Client: A phenylalanine on a loop, beside two acidic residues, marks this site on a carrier domain-containing protein from a Mycoplasmataceae bacterium. The target sequence is: MMESLDNKVKVTYNQFIEELADSLGLHTKYLNELLNFKLSLHDQEFTIFDEIDILNTVLHMETLYAISIDDDEWEKMWYNVPVNDLHEQLQNLQ

My starting antibody Fv is: VH: EVQLQQSGTVLARPGASVKMSCEASGYTFTDYYMHWVKQRPGQGLEWIGAIYPGNGKTSYIQKFKGKAKLTAVTSTTSVYMELSSLTNEDSAVYYCTLDGEESPFAYWGQGTLVTVSA VL: EIVLTQSPVTLSVTPGDSVSLSCRASRDVENFVHWFQQTSHESPRLLIKYASELESGIPSRFSGSGSGTDFTLSINSVETEDFGMYFCQQLIANLSTFGGGTKLEIK

The two are predicted to dock like this:
Amino acid sequence: MMESLDNKVKVTYNQFIEELADSLGLHTKYLNELLNFKLSLHDQEFTIFDEIDILNTVLHMETLYAISIDDDEWEKMWYNVPVNDLHEQLQNLQ
Amino acid sequence: EVQLQQSGTVLARPGASVKMSCEASGYTFTDYYMHWVKQRPGQGLEWIGAIYPGNGKTSYIQKFKGKAKLTAVTSTTSVYMELSSLTNEDSAVYYCTLDGEESPFAYWGQGTLVTVSA
Amino acid sequence: EIVLTQSPVTLSVTPGDSVSLSCRASRDVENFVHWFQQTSHESPRLLIKYASELESGIPSRFSGSGSGTDFTLSINSVETEDFGMYFCQQLIANLSTFGGGTKLEIK
Repeated sequence: MMESLDNKVKVTYNQFIEELADSLGLHTKYLNELLNFKLSLHDQEFTIFDEIDILNTVLHMETLYAISIDDDEWEKMWYNVPVNDLHEQLQNLQ
Repeated sequence: EVQLQQSGTVLARPGASVKMSCEASGYTFTDYYMHWVKQRPGQGLEWIGAIYPGNGKTSYIQKFKGKAKLTAVTSTTSVYMELSSLTNEDSAVYYCTLDGEESPFAYWGQGTLVTVSA
Repeated sequence: EIVLTQSPVTLSVTPGDSVSLSCRASRDVENFVHWFQQTSHESPRLLIKYASELESGIPSRFSGSGSGTDFTLSINSVETEDFGMYFCQQLIANLSTFGGGTKLEIK
């Protein structure tokens, strides 16, 4: 059961991982490899995700965390924030 | 038991296209990437690309973008690779191989020999 | 693209010698490096996965070490069936490259 303070949704790390895997359409084995590798979603040398994957992920994450983030802030996160740190940053934006 | 069965030898002319297959069995076909590897006679291994049959997404190394095309058919648990605009440089053995649950590339097909000659 | 540079290109040894083969990656790939043997005209054979894990059924004279950018395959007391080509590979999800290979040959 998610903990609720101030009527905001608390998202567990496991919920984040499951939603991320679902939005990318990947078996969690491969997502776990990316997490261990500390990649951002838009890594320049590991161009694993296309623009549609990234846009789909944005939509799912804004819904999951009940947030709205401007495009410039999302862009910074996609280039600069490792996937394994993204959950905490999204949680803090509520 | 995981098995990858590849289609037979292909003789082709320059400029033609060839399509070869890799039929998979013994695991959940849609859950794991299938990869393709090229080896010219007396040369090393060259990674071509991969397909995720669960959603049909593909990736290719730059050299093979536009040259190779991977597709998957879930009903027959088969992956296909089409090579276009063939040249002598495409004469090689082509392997399919599986990035499975615990052992990456532990299972390889037997290879498909492609010979391109005038 | 991640480049894997294997050295030496050729290594000539006598059965019973112990050898080490090097693989260097152009960027940090953590432990996502795997080693393959190819003898004659057969499909490659997985030896070592994730830099240091011995694949089931592979003789214990093979071992792997390294992380990040520098990786080593070691063969303790080479046997006659070990002569052939050795390739390192990096593999992360849907993207991979192979090194150029090291030929292990009898002196």

Consultant: Its heavy chain meets the target around Tyr30, and its light chain reaches Phe37 and that loop residue, Phe46. All structures and binding effects here are computed estimates, untested by experiment. Numbering is sequential along each chain, and residues not marked heavy or light are the target's.

Client: What happens to binding if we go with heavy Asp31→Asn and light Arg27→Gly?

Consultant: Predicted binding gets much weaker, with no reliable pose. Heavy Asp31 rests against His27, while light Arg27 forms salt bridges with Asp43 and Glu45. Glycine removes that charge pairing, a plausible cost, though either mutation could be responsible.

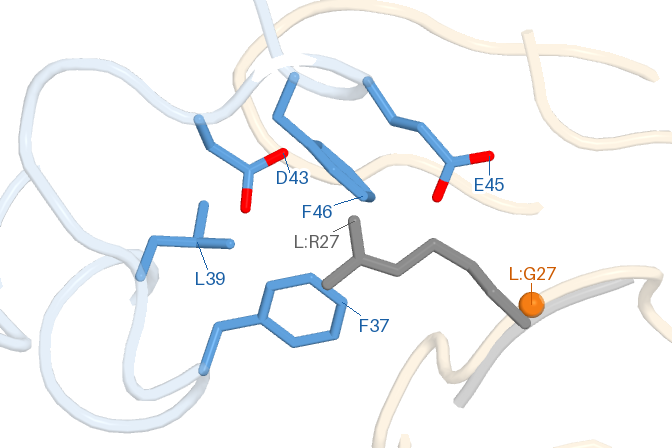
Light Arg27→Gly is overlaid on the earlier pose near Asp43, Glu45 and Phe46, with the old side chain gray, the new orange and target residues blue. Here and below, any dashes link polar atoms that lie close in one sampled model; a bond that most other predictions lack is treated as absent in the text.

Client: After heavy Tyr33→Lys and Tyr52→Glu, does the antibody bind more or less avidly?

Consultant: Far less avidly, the prediction suggests, and no convincing complex forms. Both tyrosines pack against Leu26 and Tyr30, and heavy Tyr52 hydrogen-bonds to the His27 backbone. Charged replacements probably suit this largely nonpolar patch poorly.

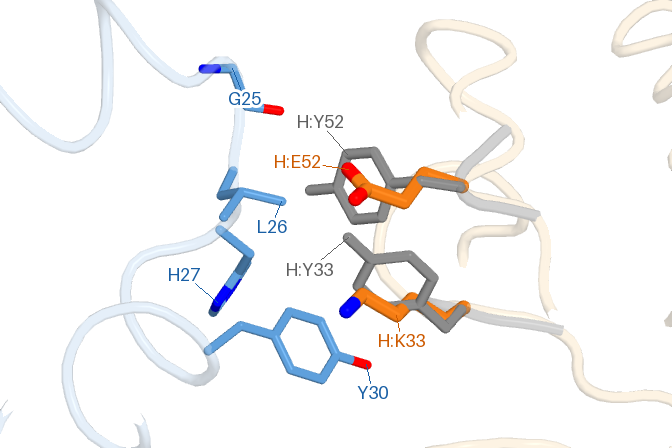
Heavy Tyr33→Lys and Tyr52→Glu are overlaid on the earlier pose near Leu26, His27 and Tyr30.

Client: Should light Glu30→Asp with Tyr50→Leu be considered a gain-of-binding variant?

Consultant: No, it is predicted to be neutral. The shorter aspartate keeps Phe37 but loses Asn36, and leucine gives up the tyrosine's faint touch on Lys29 and Glu33. Those contacts look dispensable. We keep the starting design.

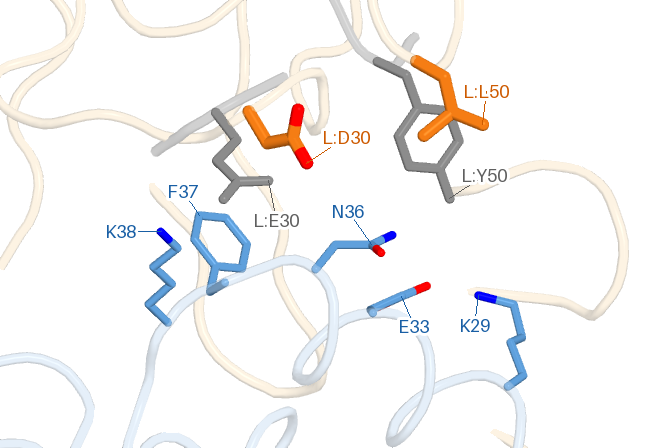
Light Glu30→Asp and Tyr50→Leu appear with Lys29, Glu33, Asn36 and Phe37.

Client: What does heavy Glu102→Asp do to binding?

Consultant: It improves in the prediction, making this the current lead. Neither residue holds a steady target contact, so the effect is presumably indirect, perhaps through the shape of CDR-H3. Elsewhere, heavy Ser59 meets Ile48, and light Asn94 trades Ile48 for a hydrogen bond to Thr47.

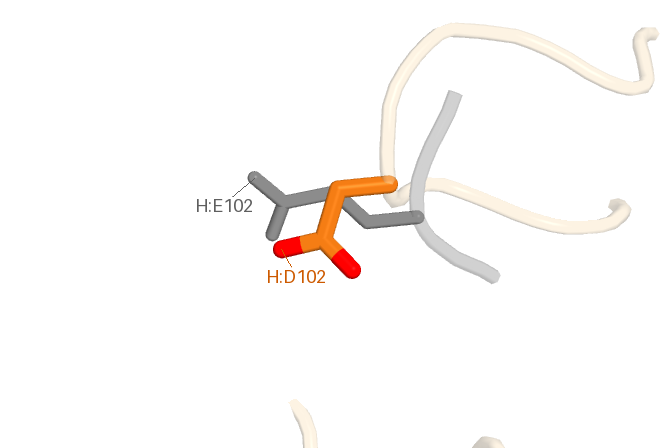
Heavy Glu102→Asp is shown with no target residue close enough to draw.

Client: Does light Asn94→Leu make it bind more or less avidly?

Consultant: Less avidly, by the estimate. Leucine reaches Leu26 and Ile48 but cannot keep the side-chain hydrogen bond to Thr47. The added nonpolar contact apparently fails to compensate.

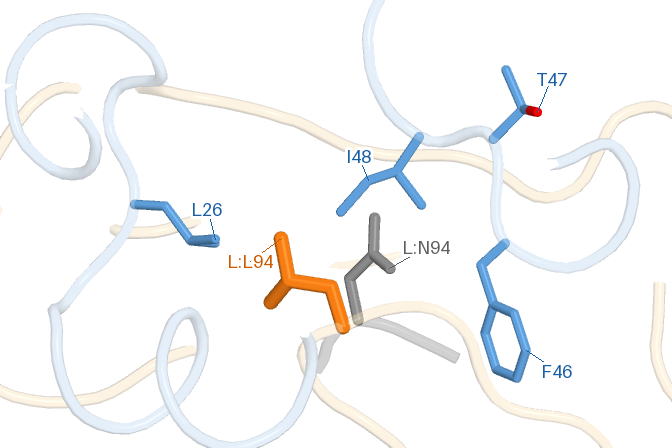
Light Asn94→Leu appears with Leu26, Thr47 and Ile48.

Client: Is light Asn94→Arg a gain-of-binding variant?

Consultant: No, it is expected to lose binding. Arginine leaves Thr47 to lie against Ile48 and hydrogen-bond to its backbone, while heavy Ser59 loses Ile48. A different hydrogen bond from a longer side chain seems a poor substitute.

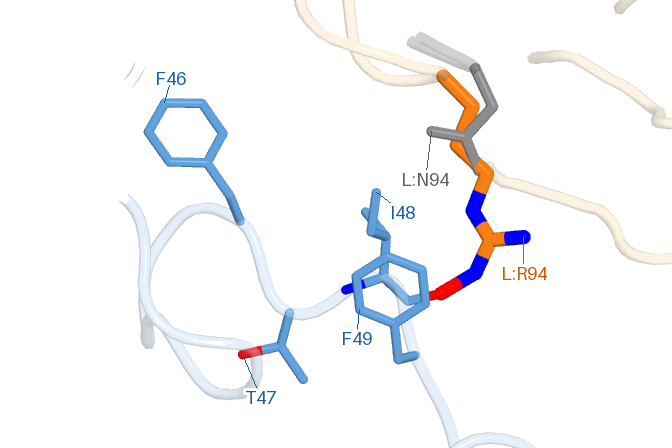
Light Asn94→Arg appears with Phe46, Thr47 and Ile48.

Client: What if we combine heavy Tyr32→Trp with light Asn94→Leu?

Consultant: Modelled binding gets weaker. Tryptophan gives up the tyrosine's contact with Lys29 and only grazes His27, while leucine moves from Thr47 to Tyr30. Heavy Tyr33 and Asp99 both lose backbone hydrogen bonds to Tyr30. Leucine is unfavorable alone, so this step says little about tryptophan.

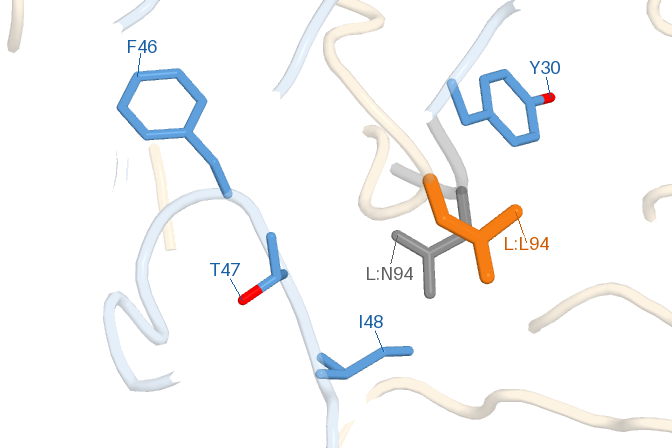
Light Asn94→Leu appears with Tyr30, Thr47 and Ile48.

Client: After light Ile92→Phe and Leu95→Ser, is binding more or less avid?

Consultant: Much less avid in the model, which finds no dependable pose. Both original residues press against Phe46, with light Ile92 also meeting Phe37. Phenylalanine may crowd that space and serine may leave it underfilled, but their effects cannot be separated.

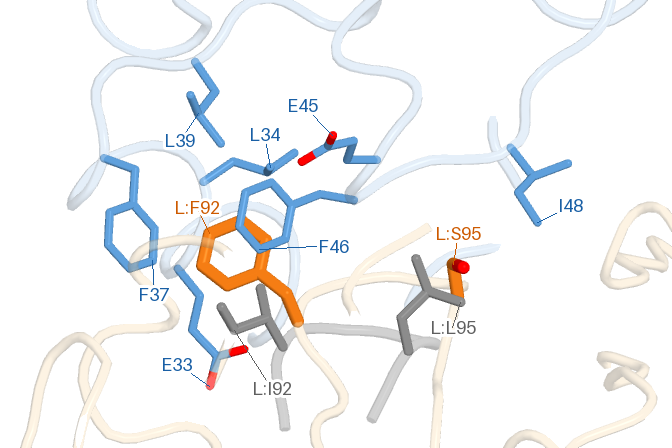
Light Ile92→Phe and Leu95→Ser appear with Phe37, Phe46 and Ile48.

Client: Would light Ala93→Thr with Leu95→Ser count as a gain?

Consultant: No, the predicted loss is large, and the pose is again uncertain. Light Ala93 sits against Leu34 and makes a backbone hydrogen bond to Glu33, where a branched side chain may not fit. The serine, shared with the previous step, is also a suspect.

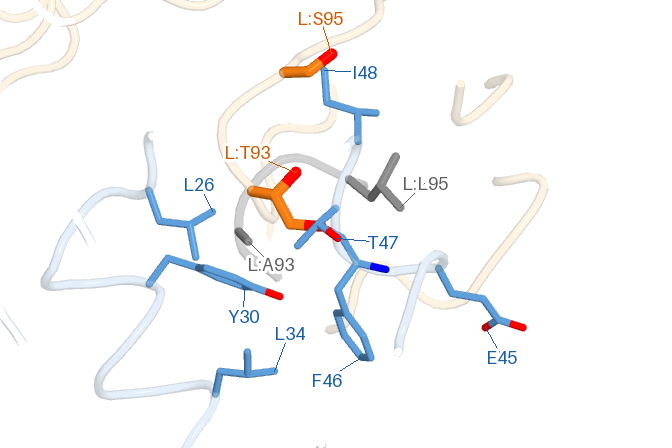
Light Ala93→Thr and Leu95→Ser appear with Leu34, Phe46 and Thr47.

Client: What happens with heavy Glu101→Tyr and light Ala93→Lys?

Consultant: Computed binding falls sharply, leaving no trustworthy pose. Heavy Glu101 only brushes His27 and Lys29, whereas lysine puts length and charge where alanine nestles against Leu34. Crowding could explain both light Ala93 replacements, although neither comes alone.

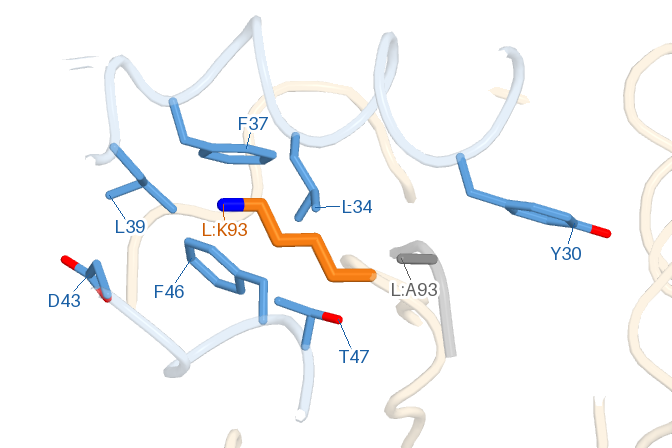
Light Ala93→Lys is overlaid on the earlier pose near Tyr30, Leu34 and Phe37.

Client: With heavy Tyr32→Trp alone, does it bind more or less avidly?

Consultant: Apparently neither; predicted binding is about unchanged. The larger ring exchanges Lys29 for His27 and Tyr30, seemingly an even trade. The current lead stays.

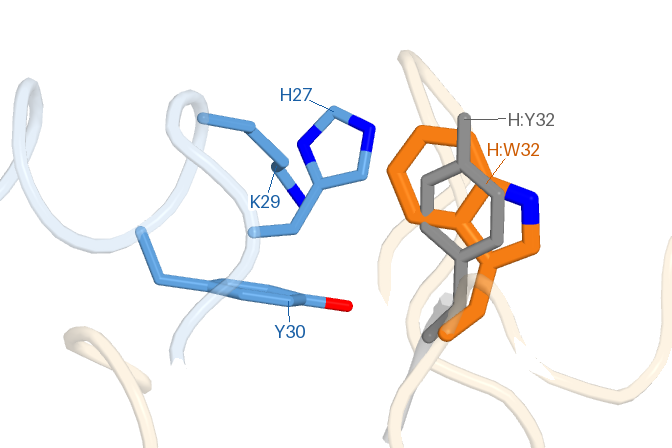
Heavy Tyr32→Trp appears with His27, Lys29 and Tyr30.

Client: Should light Asn94→Thr be considered a gain?

Consultant: No, it loses predicted binding. Threonine is polar, but it misses Thr47 and only skims Leu26 and Ile48. Leucine, arginine and threonine all forfeit the Thr47 hydrogen bond, suggesting that asparagine's amide suits this lead.

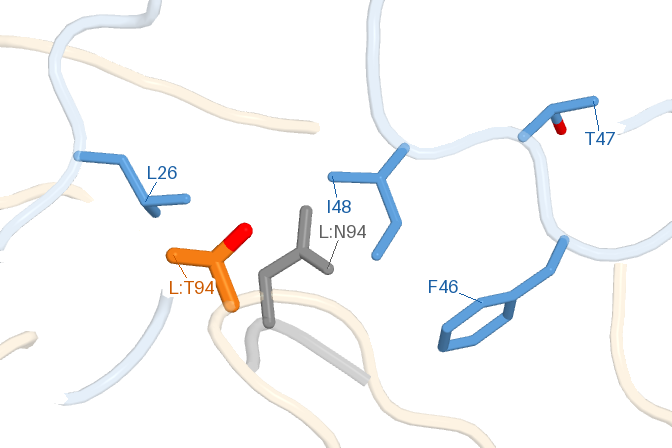
Light Asn94→Thr appears with Leu26, Thr47 and Ile48.

Client: What happens if we pair heavy Tyr32→Trp with light Thr97→Lys?

Consultant: Predicted binding improves greatly, and this becomes the current lead. Light Thr97 has no stable contact, but lysine reaches Asp43 for a salt bridge. Tryptophan now spans His27, Lys29 and Tyr30. Heavy Trp47 and Ser59 close on Phe46, and light Glu1 meets Gln44, although light Arg27 loses Glu45. Since tryptophan alone is neutral, lysine probably makes the difference, either by itself or together with it.

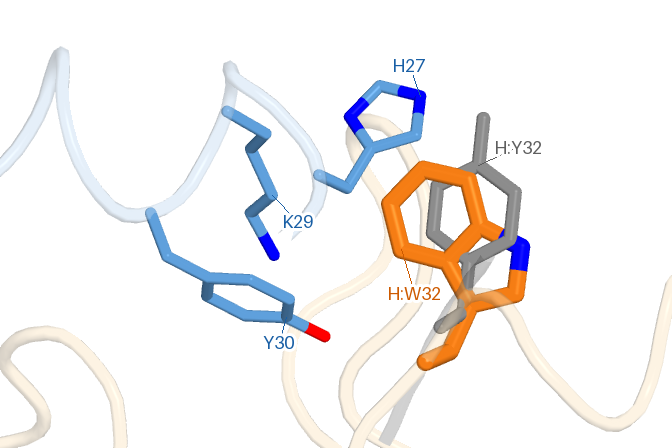
Heavy Tyr32→Trp appears with His27, Lys29 and Tyr30.

Client: After light Leu95→Glu, is binding more or less avid?

Consultant: Far less avid, the model indicates. Leucine sits among Leu41, Phe46 and Ile48. Glutamate gains hydrogen bonds to Thr47 but loses Leu41, and the pose shifts, with heavy Trp47 and Ser59 leaving Phe46. Placing a charge in this hydrophobic cluster likely costs more than those bonds return.

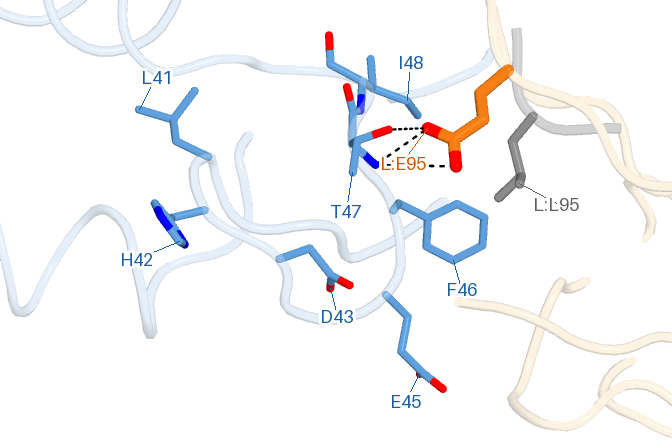
Light Leu95→Glu appears with Leu41, Phe46, Thr47 and Ile48.

Client: Is heavy Tyr33→Trp a gain-of-binding variant?

Consultant: No, it is predicted to lose a great deal. It retains the packing on Leu26 and Tyr30 and the backbone hydrogen bond, so local contacts do not explain this. Contacts with Asp43, Gln44 and Phe46 disappear elsewhere, hinting that the bulkier ring disturbs the overall fit.

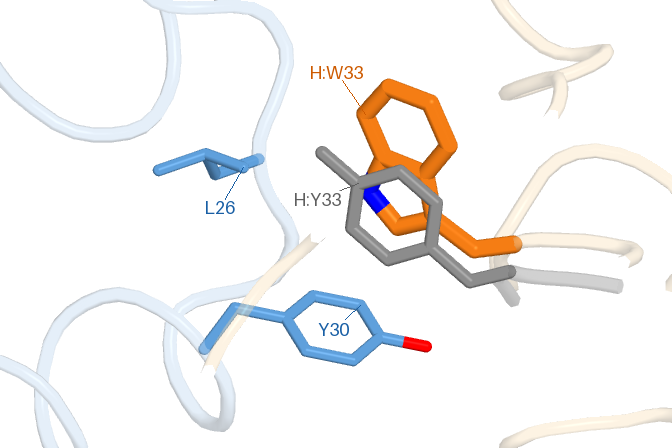
Heavy Tyr33→Trp appears with Leu26 and Tyr30.

Client: What happens to binding with light Arg27→Ile?

Consultant: Nothing really; the estimate is roughly unchanged. In this lead, arginine only hydrogen-bonds to the His42 backbone, and isoleucine makes no lasting contact. With light Lys97 pairing with Asp43, arginine seems expendable. The mutation is not carried forward.

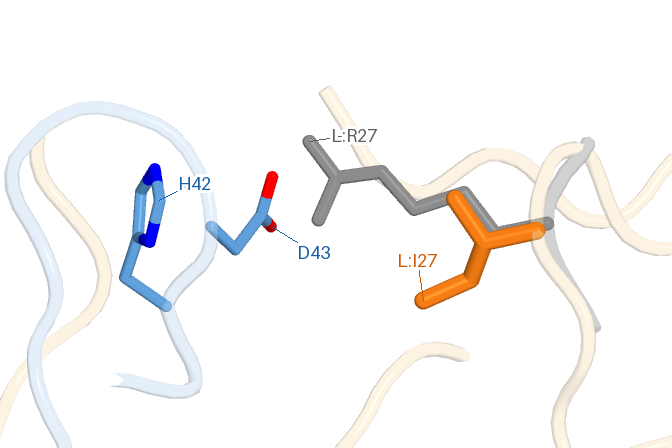
Light Arg27→Ile appears with His42 and Asp43.

Client: Which design comes out best overall?

Consultant: The one carrying heavy Tyr32→Trp, heavy Glu102→Asp and light Thr97→Lys. It has a confidently modelled interface and is predicted to bind far better than the start. Its sequence is: VH: EVQLQQSGTVLARPGASVKMSCEASGYTFTDWYMHWVKQRPGQGLEWIGAIYPGNGKTSYIQKFKGKAKLTAVTSTTSVYMELSSLTNEDSAVYYCTLDGEDSPFAYWGQGTLVTVSA VL: EIVLTQSPVTLSVTPGDSVSLSCRASRDVENFVHWFQQTSHESPRLLIKYASELESGIPSRFSGSGSGTDFTLSINSVETEDFGMYFCQQLIANLSKFGGGTKLEIK

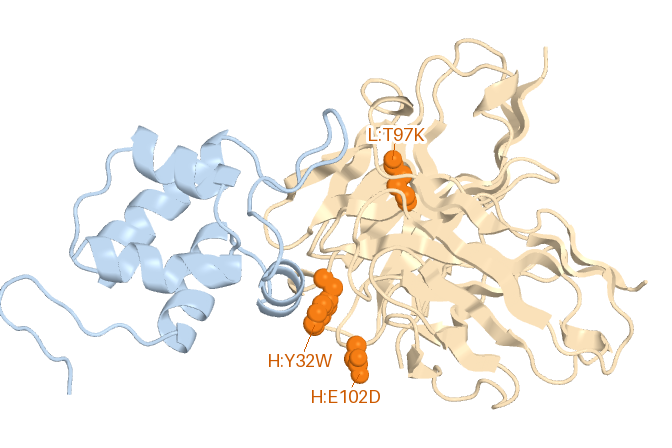
The final complex shows the target in pale blue, the antibody in pale orange and the changed side chains as orange spheres.

Client: So what does this target want from a binder?

Consultant: The predictions favor cover for two nonpolar patches. Around Leu26 and Tyr30, keep tyrosines at heavy 33 and 52, with tyrosine or tryptophan at heavy 32. Across Leu34, Phe37, Leu41, Phe46 and Ile48, keep light Ile92, a small Ala93 and a hydrophobic Leu95; the evidence for the first two comes only from paired mutations.

Around those patches, they favor complementary charges: light Lys97 for Asp43, heavy Lys57 for Asp50 and Asp53, and heavy Asp99 for Lys29, though the latter two pairings rest on modelled contacts alone. Aspartate is preferred at heavy 102, and asparagine at light 94, even though its Thr47 bond is absent from the final model.

They argue against charge in either patch, extra bulk at heavy 33, and giving up nonpolar packing at light 95 for more hydrogen bonds.